User: The target is a bacterial DUF86 domain-containing protein: MVSVEKITDKFSQLDEFLLILKGMQSTPLEAFLGDKILIGSAKYYLQVSIECCLDIANHIIAAETFRAPRDYADSFKVLEEHAILNADQGIKLRQMAKFRNRLVHLYGEIDDAYLYEFVSKDLQDILDFKKVIAAKFLTPPEASSNESPQRR

The starting design is a 64-residue minibinder: MRRYTRREIAEFLLFFSVTGDETFREIALRAIARESESGLTAAELRDLYENDPIEFFRILRETP

The two are predicted to dock like this:
């Protein structure tokens, strides 16, 4: 059975990483390309963000006893086969997994302008993954009856 | 007022991040302010969430 605790713990880690990456979006491209430390941080936080998504996907696959994925990108195809992801998400997330393989295996071969583009516009793909998983496997938390708060 | 566990606080923050509903974030911030040893108010925690997420999430992880 899918573990709510495992999903929530991974998404808490992912939330930190995404906020850090979002903070980089305010940096102009030319400043980003001139900052080796910022580039390294973007590579790291993007890699670990994608890994959180893969960890969640593989947890669901194992807990639901779906077919074993052949590689990381195939993990998102398995979720698409089971209608957890739609076809558009499946395409985008498989591309993201392949990009992550380049970050891990061919360090330094990533075009830094492409990295910036990913940070600037493709974080939404990760947020959309979170939305779908939360909707299918989590229940929105209910505030206590007295949180209708306002005294001050 | 009910005490929230760290996992419940993380769930409120998760649902803020996916819906944009500030009510979720405010509940989480008030819970952290009550339970953490940081001494920070909910407003100061909101500033950390927006401007220093590394410090914000360090405080969350240290919340009992």
């Amino acid at each position: 059975m899918v573990s709510v605790e495992k999903i929530t713990d991974k998404f808490s880690q992912l939330d930190e990483f995404l906020l850090i990456l979002k903070g980089m979006q305010s940096t102009p491209l030319e400043a980003f390309l001139g900052d080796k430390i910022l580039i390294g941080s973007a590579k790291y936080y993007l890699q670990v963000s994608i890994e959180c998504c893969l960890d969640i996907a593989n947890h669901i696959i194992a807990a639901e006893t779906f077919r074993a994925p052949r590689d990381y990108a195939d993990s998102f195809k398995v979720l698409e086969e089971h209608a957890i992801l739609n076809a558009d998400q499946g395409i985008k997330l498989r591309q993201m997994a392949k990009f992550r393989n380049r970050l891990v295996h061919l360090y330094g071969e990533i075009d830094d302008a492409y990295l910036y583009e990913f940070v600037s516009k493709d974080l939404q793909d990760i947020l959309d993954f979170k939305k779908v998983i939360a909707a299918k496997f989590l229940t929105p938390p209910e505030a206590s009856s007295n949180e209708s708060p306002q005294r001050r | 007022m009910r005490r929230y566990t760290r996992r419940e606080i993380a769930e409120f923050l998760l649902f803020f991040s996916v819906t944009g509903d500030e009510t979720f974030r405010e509940i989480a911030l008030r819970a952290i302010a009550r339970e953490s040893e940081s001494g920070l108010t909910a407003a100061e925690l909101r500033d950390l969430y927006e401007n220093d997420p590394i410090e914000f999430f360090r405080i969350l992880r240290e919340t009992p």

How does it sit on the target?

Reply: Every structure and binding outcome here is a prediction from a modelled interface, not a measurement. The binder's helix 1 lies against target Thr8, Phe11 and Lys130 and the loop around Leu138 to Pro141, while helix 2 meets that loop and the stretch beyond. Binder helices 3 and 4 cover a helical patch made of target Asp15, Glu16, Leu19 and Ile20.

User: Binder Pro53, in helix 4, rests on target Leu19 and Ile20. With P53I, would the complex be more or less stable?

Reply: Much less stable, by prediction. The variant has no reliable placement, so its contacts are unknown. Proline's compact ring may shape this part of the helix in a way that branched isoleucine cannot.

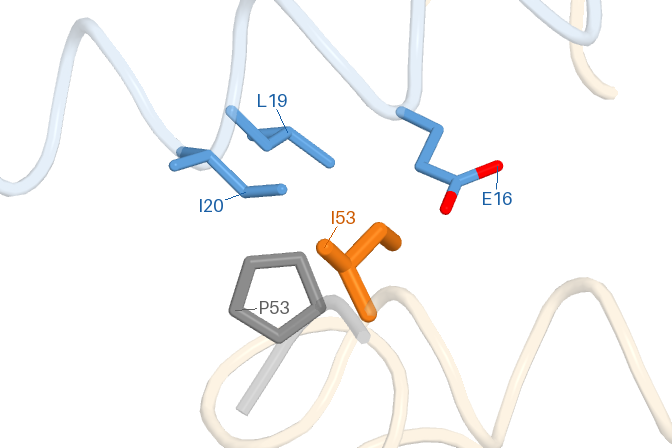
P53I is shown with the old side chain in gray, the new one in orange, and target Glu16, Leu19 and Ile20 in blue. Each close-up shows one of several predicted models, with close polar atoms joined by dashes; a bond that most other predictions lack is treated as absent in the text.

User: Binder Phe57, also in helix 4, lies across target Asp15, Glu16 and Leu19. Tighter or looser binding after F57N?

Reply: Far looser is the prediction, and no trustworthy pose emerges. Small, polar asparagine probably cannot replace the broad surface that the ring lays over the target helix.

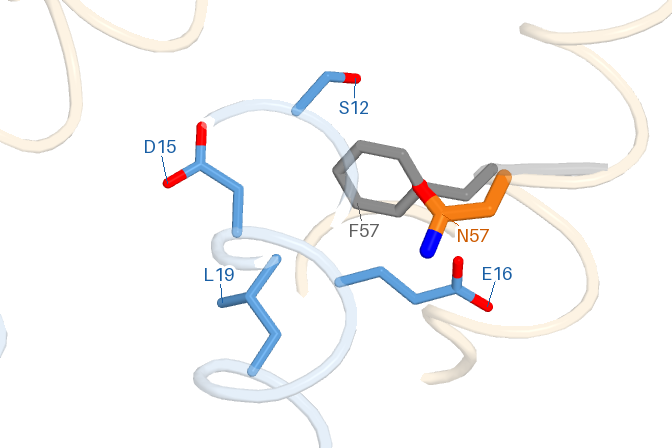
F57N is overlaid on the earlier pose beside target Asp15, Glu16 and Leu19.

User: In the binder's helix 1, Ser17 hydrogen-bonds to target Lys130. Is S17T likely to hurt the interaction?

Reply: Yes, it is expected to hurt badly, and the binder's position becomes uncertain. Threonine keeps a hydroxyl, but its extra methyl may crowd the site or turn that hydroxyl away.

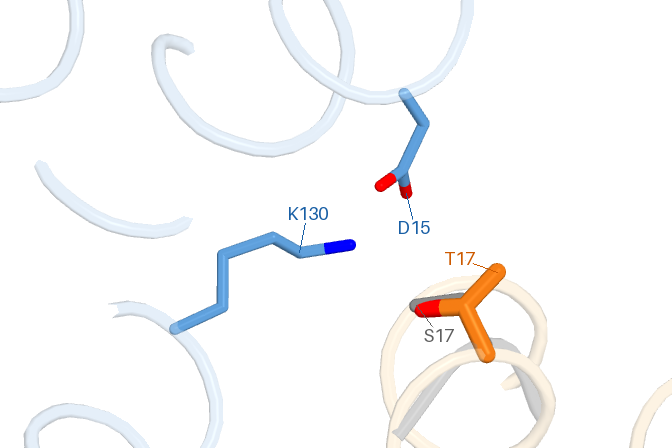
S17T is laid onto the earlier pose near target Asp15 and Lys130.

User: If S17A replaces that same serine, is the complex more or less stable?

Reply: Far less stable in the model, again without a dependable pose. Alanine has no hydroxyl to offer target Lys130. Together, the two variants suggest that this position needs both small size and a well-aimed hydrogen bond.

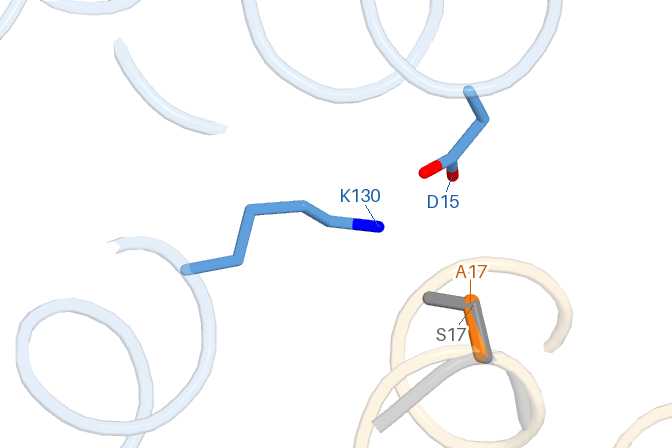
S17A is superimposed on the earlier pose with target Asp15 and Lys130.

User: Binder Ala10, in helix 1, only grazes target Thr8 and Ser12. Tighter or looser after A10R?

Reply: Looser, as computed, so the starting design remains the incumbent, the best so far. Arginine does settle against target Ser12, but that contact may not repay the cost of confining a long, charged side chain.

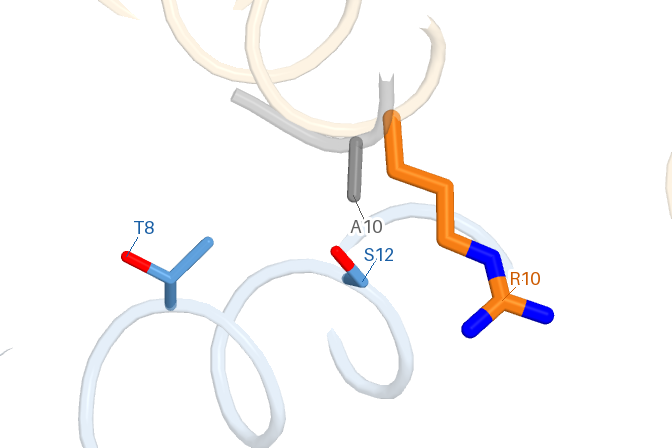
A10R appears beside target Thr8 and Ser12.

User: Binder Leu14, a turn further along, leans on target Phe11. Is L14I likely to hurt?

Reply: No, it is predicted to help greatly, and this variant becomes the incumbent. Ile14 touches target Thr8 as well as Phe11, and binder Ser17 gains a hydrogen bond to target Asp15. Isoleucine branches closer to the backbone than leucine, which plausibly fits the same nonpolar volume more snugly against the target helix.

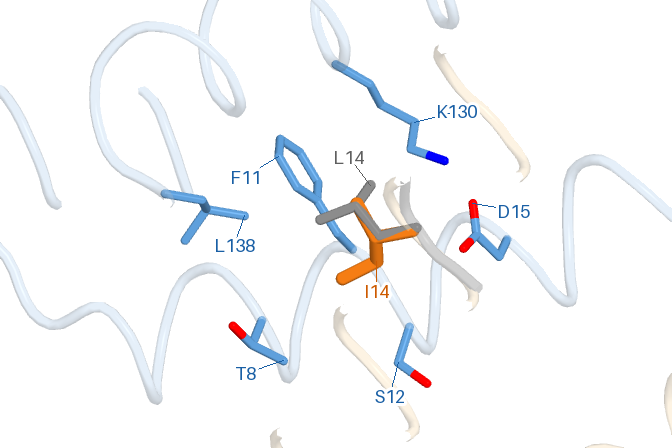
L14I is shown among target residues including Thr8, Phe11 and Asp15.

User: With L14I carried forward, binder Leu60 in helix 4 just brushes target Ser12. Would L60M make the complex more or less stable?

Reply: Much less stable, according to the prediction, with no convincing bound arrangement. So faint a contact does not explain the loss; leucine may instead support the binder's own fold.

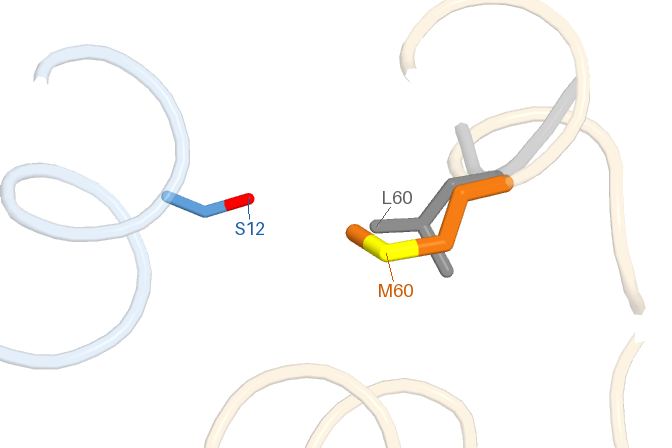
L60M is placed on the earlier pose next to target Ser12.

User: Binder Phe24, in helix 2, has no consistent target contact in the incumbent. Tighter or looser after F24I?

Reply: Far looser in the model, and the variant cannot be placed with confidence. Target contacts offer no explanation, though the ring might brace the binder's helices against each other.

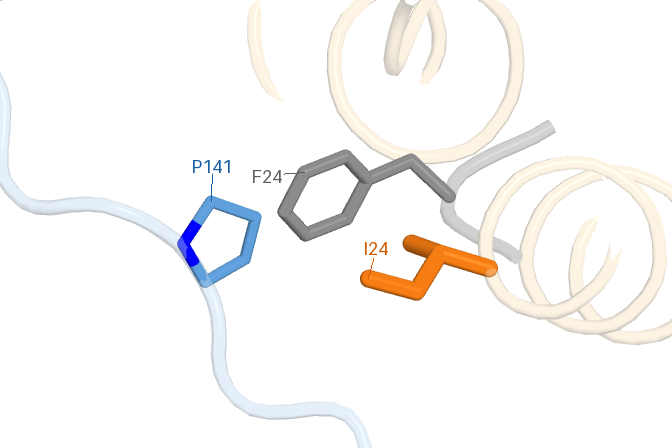
F24I is overlaid on the earlier pose near target Pro141.

User: Binder Leu13, in helix 1, makes only glancing contact with target Asp15. Is L13R likely to harm the interaction?

Reply: Yes, the predicted harm is large, and no clear pose results. An acidic neighbor might seem to suit arginine, but a charge here may disrupt nonpolar packing that holds helix 1 in place.

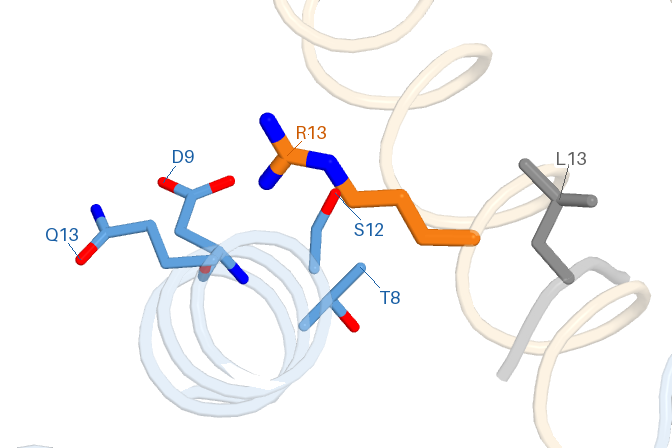
L13R is set on the earlier pose with target Thr8, Asp9, Ser12 and Gln13.

User: Binder Phe15, in helix 1, nestles against target Ala134, Leu138, Thr139 and Pro140. More or less stable with F15K?

Reply: The computed complex is far less stable. Of those contacts, Lys15 keeps only target Pro140. A slender, charged chain seems a poor substitute for a broad ring on this largely nonpolar patch.

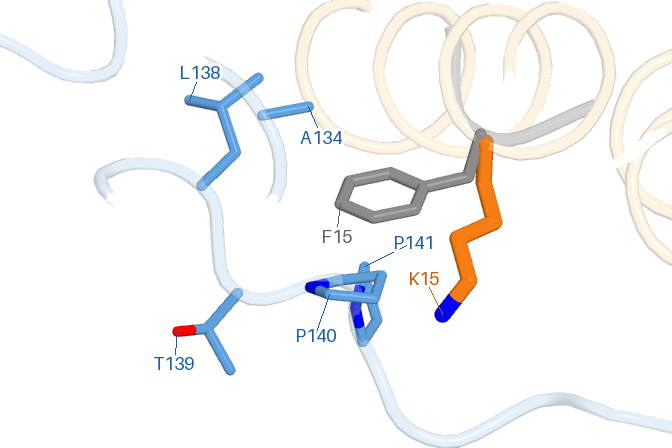
F15K is shown with target Ala134 and the loop from Leu138 to Pro141.

User: Binder Glu11, in helix 1, sits against target Thr8 and Pro141. Tighter or looser after E11L?

Reply: Tighter, by prediction, making L14I+E11L the incumbent. Leu11 keeps both contacts and adds target Leu138, while binder Arg7 gains a salt bridge to target Asp9. Leucine likely suits these mostly nonpolar surroundings better than a carboxylate, which is costly to remove from water.

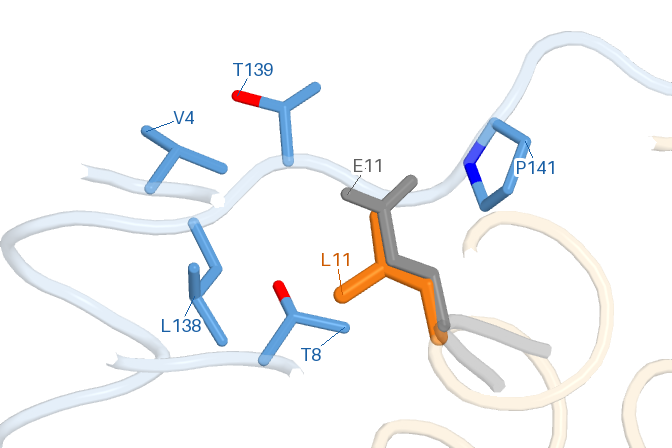
E11L appears with target Val4, Thr8, Leu138, Thr139 and Pro141.

User: In this incumbent, binder Phe57 still covers target Asp15, Glu16 and Leu19. Is F57L likely to hurt?

Reply: Yes, severely in the model, leaving no reliable pose. Since nonpolar leucine and polar asparagine both fare poorly, the ring's size and flat shape probably matter beyond its hydrophobicity.

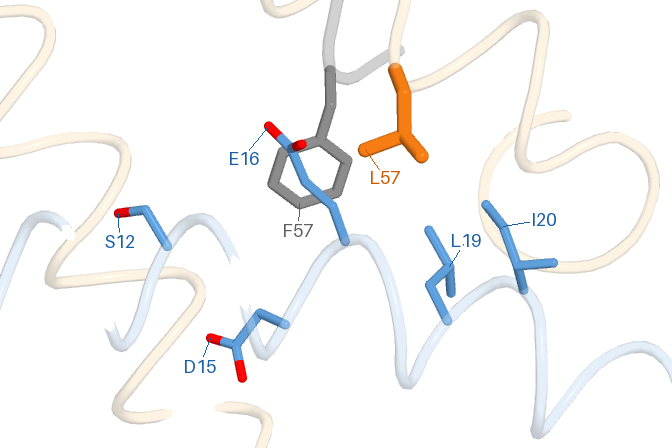
F57L is shown near target Asp15, Glu16, Leu19 and Ile20.

User: Binder Glu8, in helix 1, touches target Pro141. Would E8Q leave the complex more or less stable?

Reply: Less stable, as modelled. Gln8 has no lasting target contact, and binder Arg2 loses its hydrogen bond to the backbone of target Glu142. Binder Phe24 shifts from target Pro140 to Pro141, and binder Phe12 and Phe15 gain loop contacts, apparently without compensating. Glutamate's charge may help orient the binder's N-terminal segment.

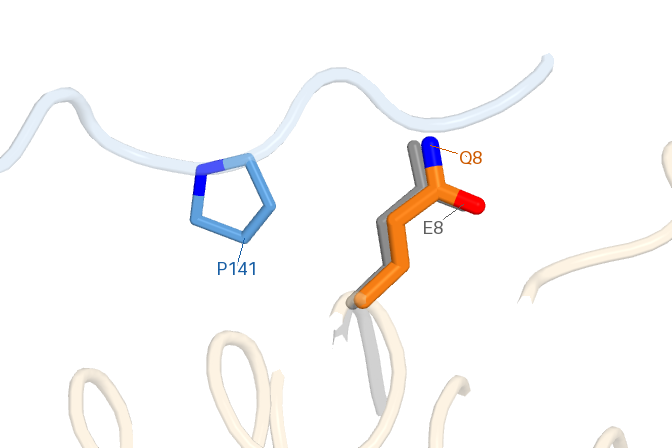
E8Q is drawn beside target Pro141.

User: Binder Leu11 now contacts target Thr8, Leu138 and Pro141. Tighter or looser after L11Y?

Reply: Looser is the expectation. Tyr11 keeps those partners and both touches target Thr139 and hydrogen-bonds to its backbone, while binder Phe15 and Phe24 pick up target Pro141. However, binder Arg2 and Tyr4 lose their hydrogen bonds to the backbone of target Glu142 and Ser144, and binder Glu8 leaves target Pro141. The bulkier ring may displace the loop, costing more than it gains.

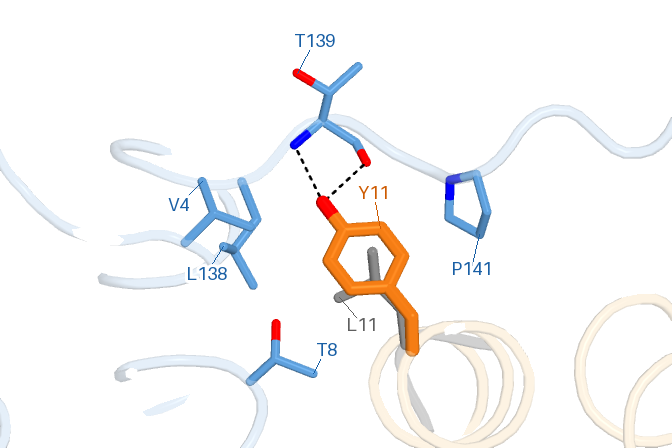
L11Y is shown among target Thr8, Leu138, Thr139 and Pro141.

User: Binder Ile27, in helix 2, rests against target Glu147. Is I27F likely to hurt?

Reply: No, predicted binding stays about the same, and the incumbent is kept. Phe27 reaches target Ala143 as well as Glu147, while binder Tyr4 stops packing against that glutamate. The gain and loss may simply cancel.

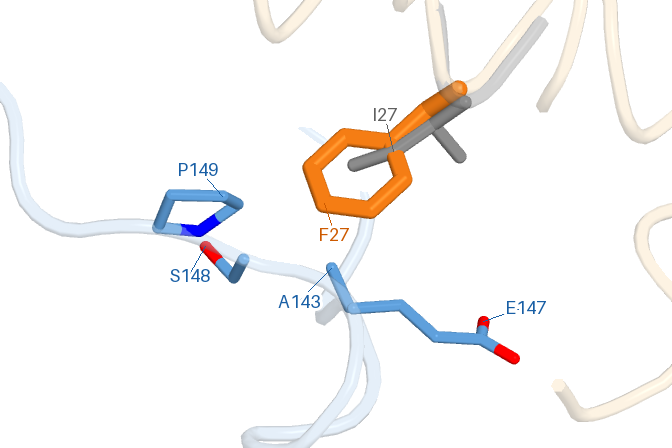
I27F appears with target Ala143, Glu147, Ser148 and Pro149.

User: Binder Tyr49, in helix 3, lies on target Leu19. More or less stable with Y49I?

Reply: Far less stable, by prediction. Ile49 still touches target Leu19, and binder Tyr4 loses its packing against target Glu147, which hardly accounts for so large a drop. The aromatic ring may cover the leucine better or support the binder's fold.

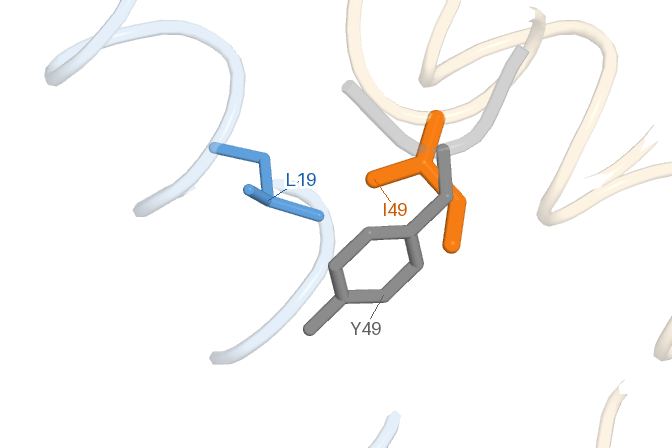
Y49I is shown next to target Leu19.

User: What about L11N, replacing the binder leucine that meets target Thr8, Leu138 and Pro141? Tighter or looser?

Reply: Much looser in the model. Asn11 hydrogen-bonds to the backbone of target Thr139 but gives up leucine's packing. Binder Phe12, Phe15 and Phe24 gain loop contacts, while binder Arg2 loses its hydrogen bond and binder Tyr4 and Glu8 lose packing. Taken with glutamate and tyrosine, this suggests that a medium-sized nonpolar side chain is worth more here than an added hydrogen bond.

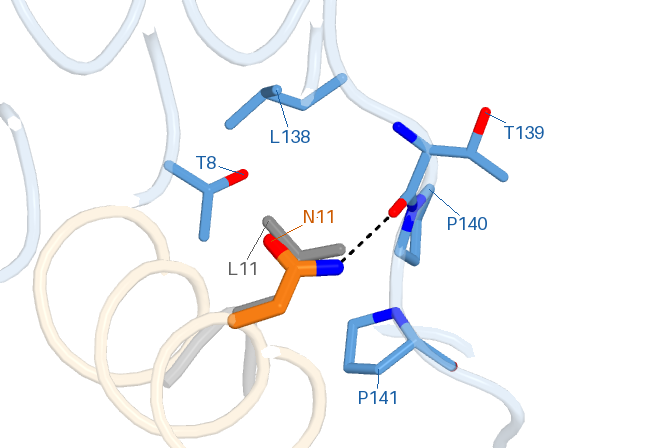
L11N is drawn with target Thr8 and the loop from Leu138 to Pro141.

User: Which design ranks best overall?

Reply: The variant carrying L14I+E11L, which has a confidently modelled interface and is predicted to bind far better than the start: MRRYTRREIALFLIFFSVTGDETFREIALRAIARESESGLTAAELRDLYENDPIEFFRILRETP

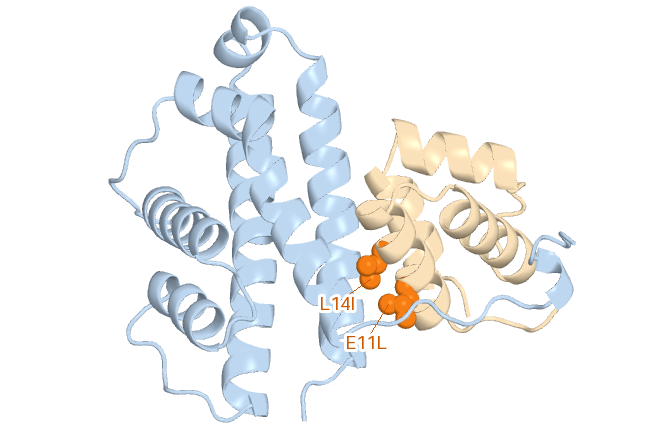
The whole final complex is shown with the target in pale blue, the binder in pale orange, and the L14I+E11L side chains as orange spheres.

User: What does this target want from a binder?

Reply: The predictions favor a closely fitted nonpolar face on binder helix 1. That means leucine at 11 between target Thr8, Leu138 and Pro141, isoleucine at 14 against target Thr8 and Phe11, and phenylalanine at 15 on the target loop. Beside these, they favor serine at 17 for its hydrogen bond to target Lys130, and glutamate over glutamine at 8.

Around target Leu19, they favor the aromatic rings of binder Tyr49 and Phe57 together with compact Pro53. Binder Arg7 and Arg61 add salt bridges to target Asp9 and Glu16, though no variant tests them, and binder position 27 accepts either isoleucine or phenylalanine.

The predictions argue against positive charge at binder positions 10, 13 and 15, against shrinking the interface aromatics, and against trading packing for a hydrogen bond at 11. They also favor keeping binder Leu13, Phe24 and Leu60, where a mutation can be costly even though the residue has little contact with the target.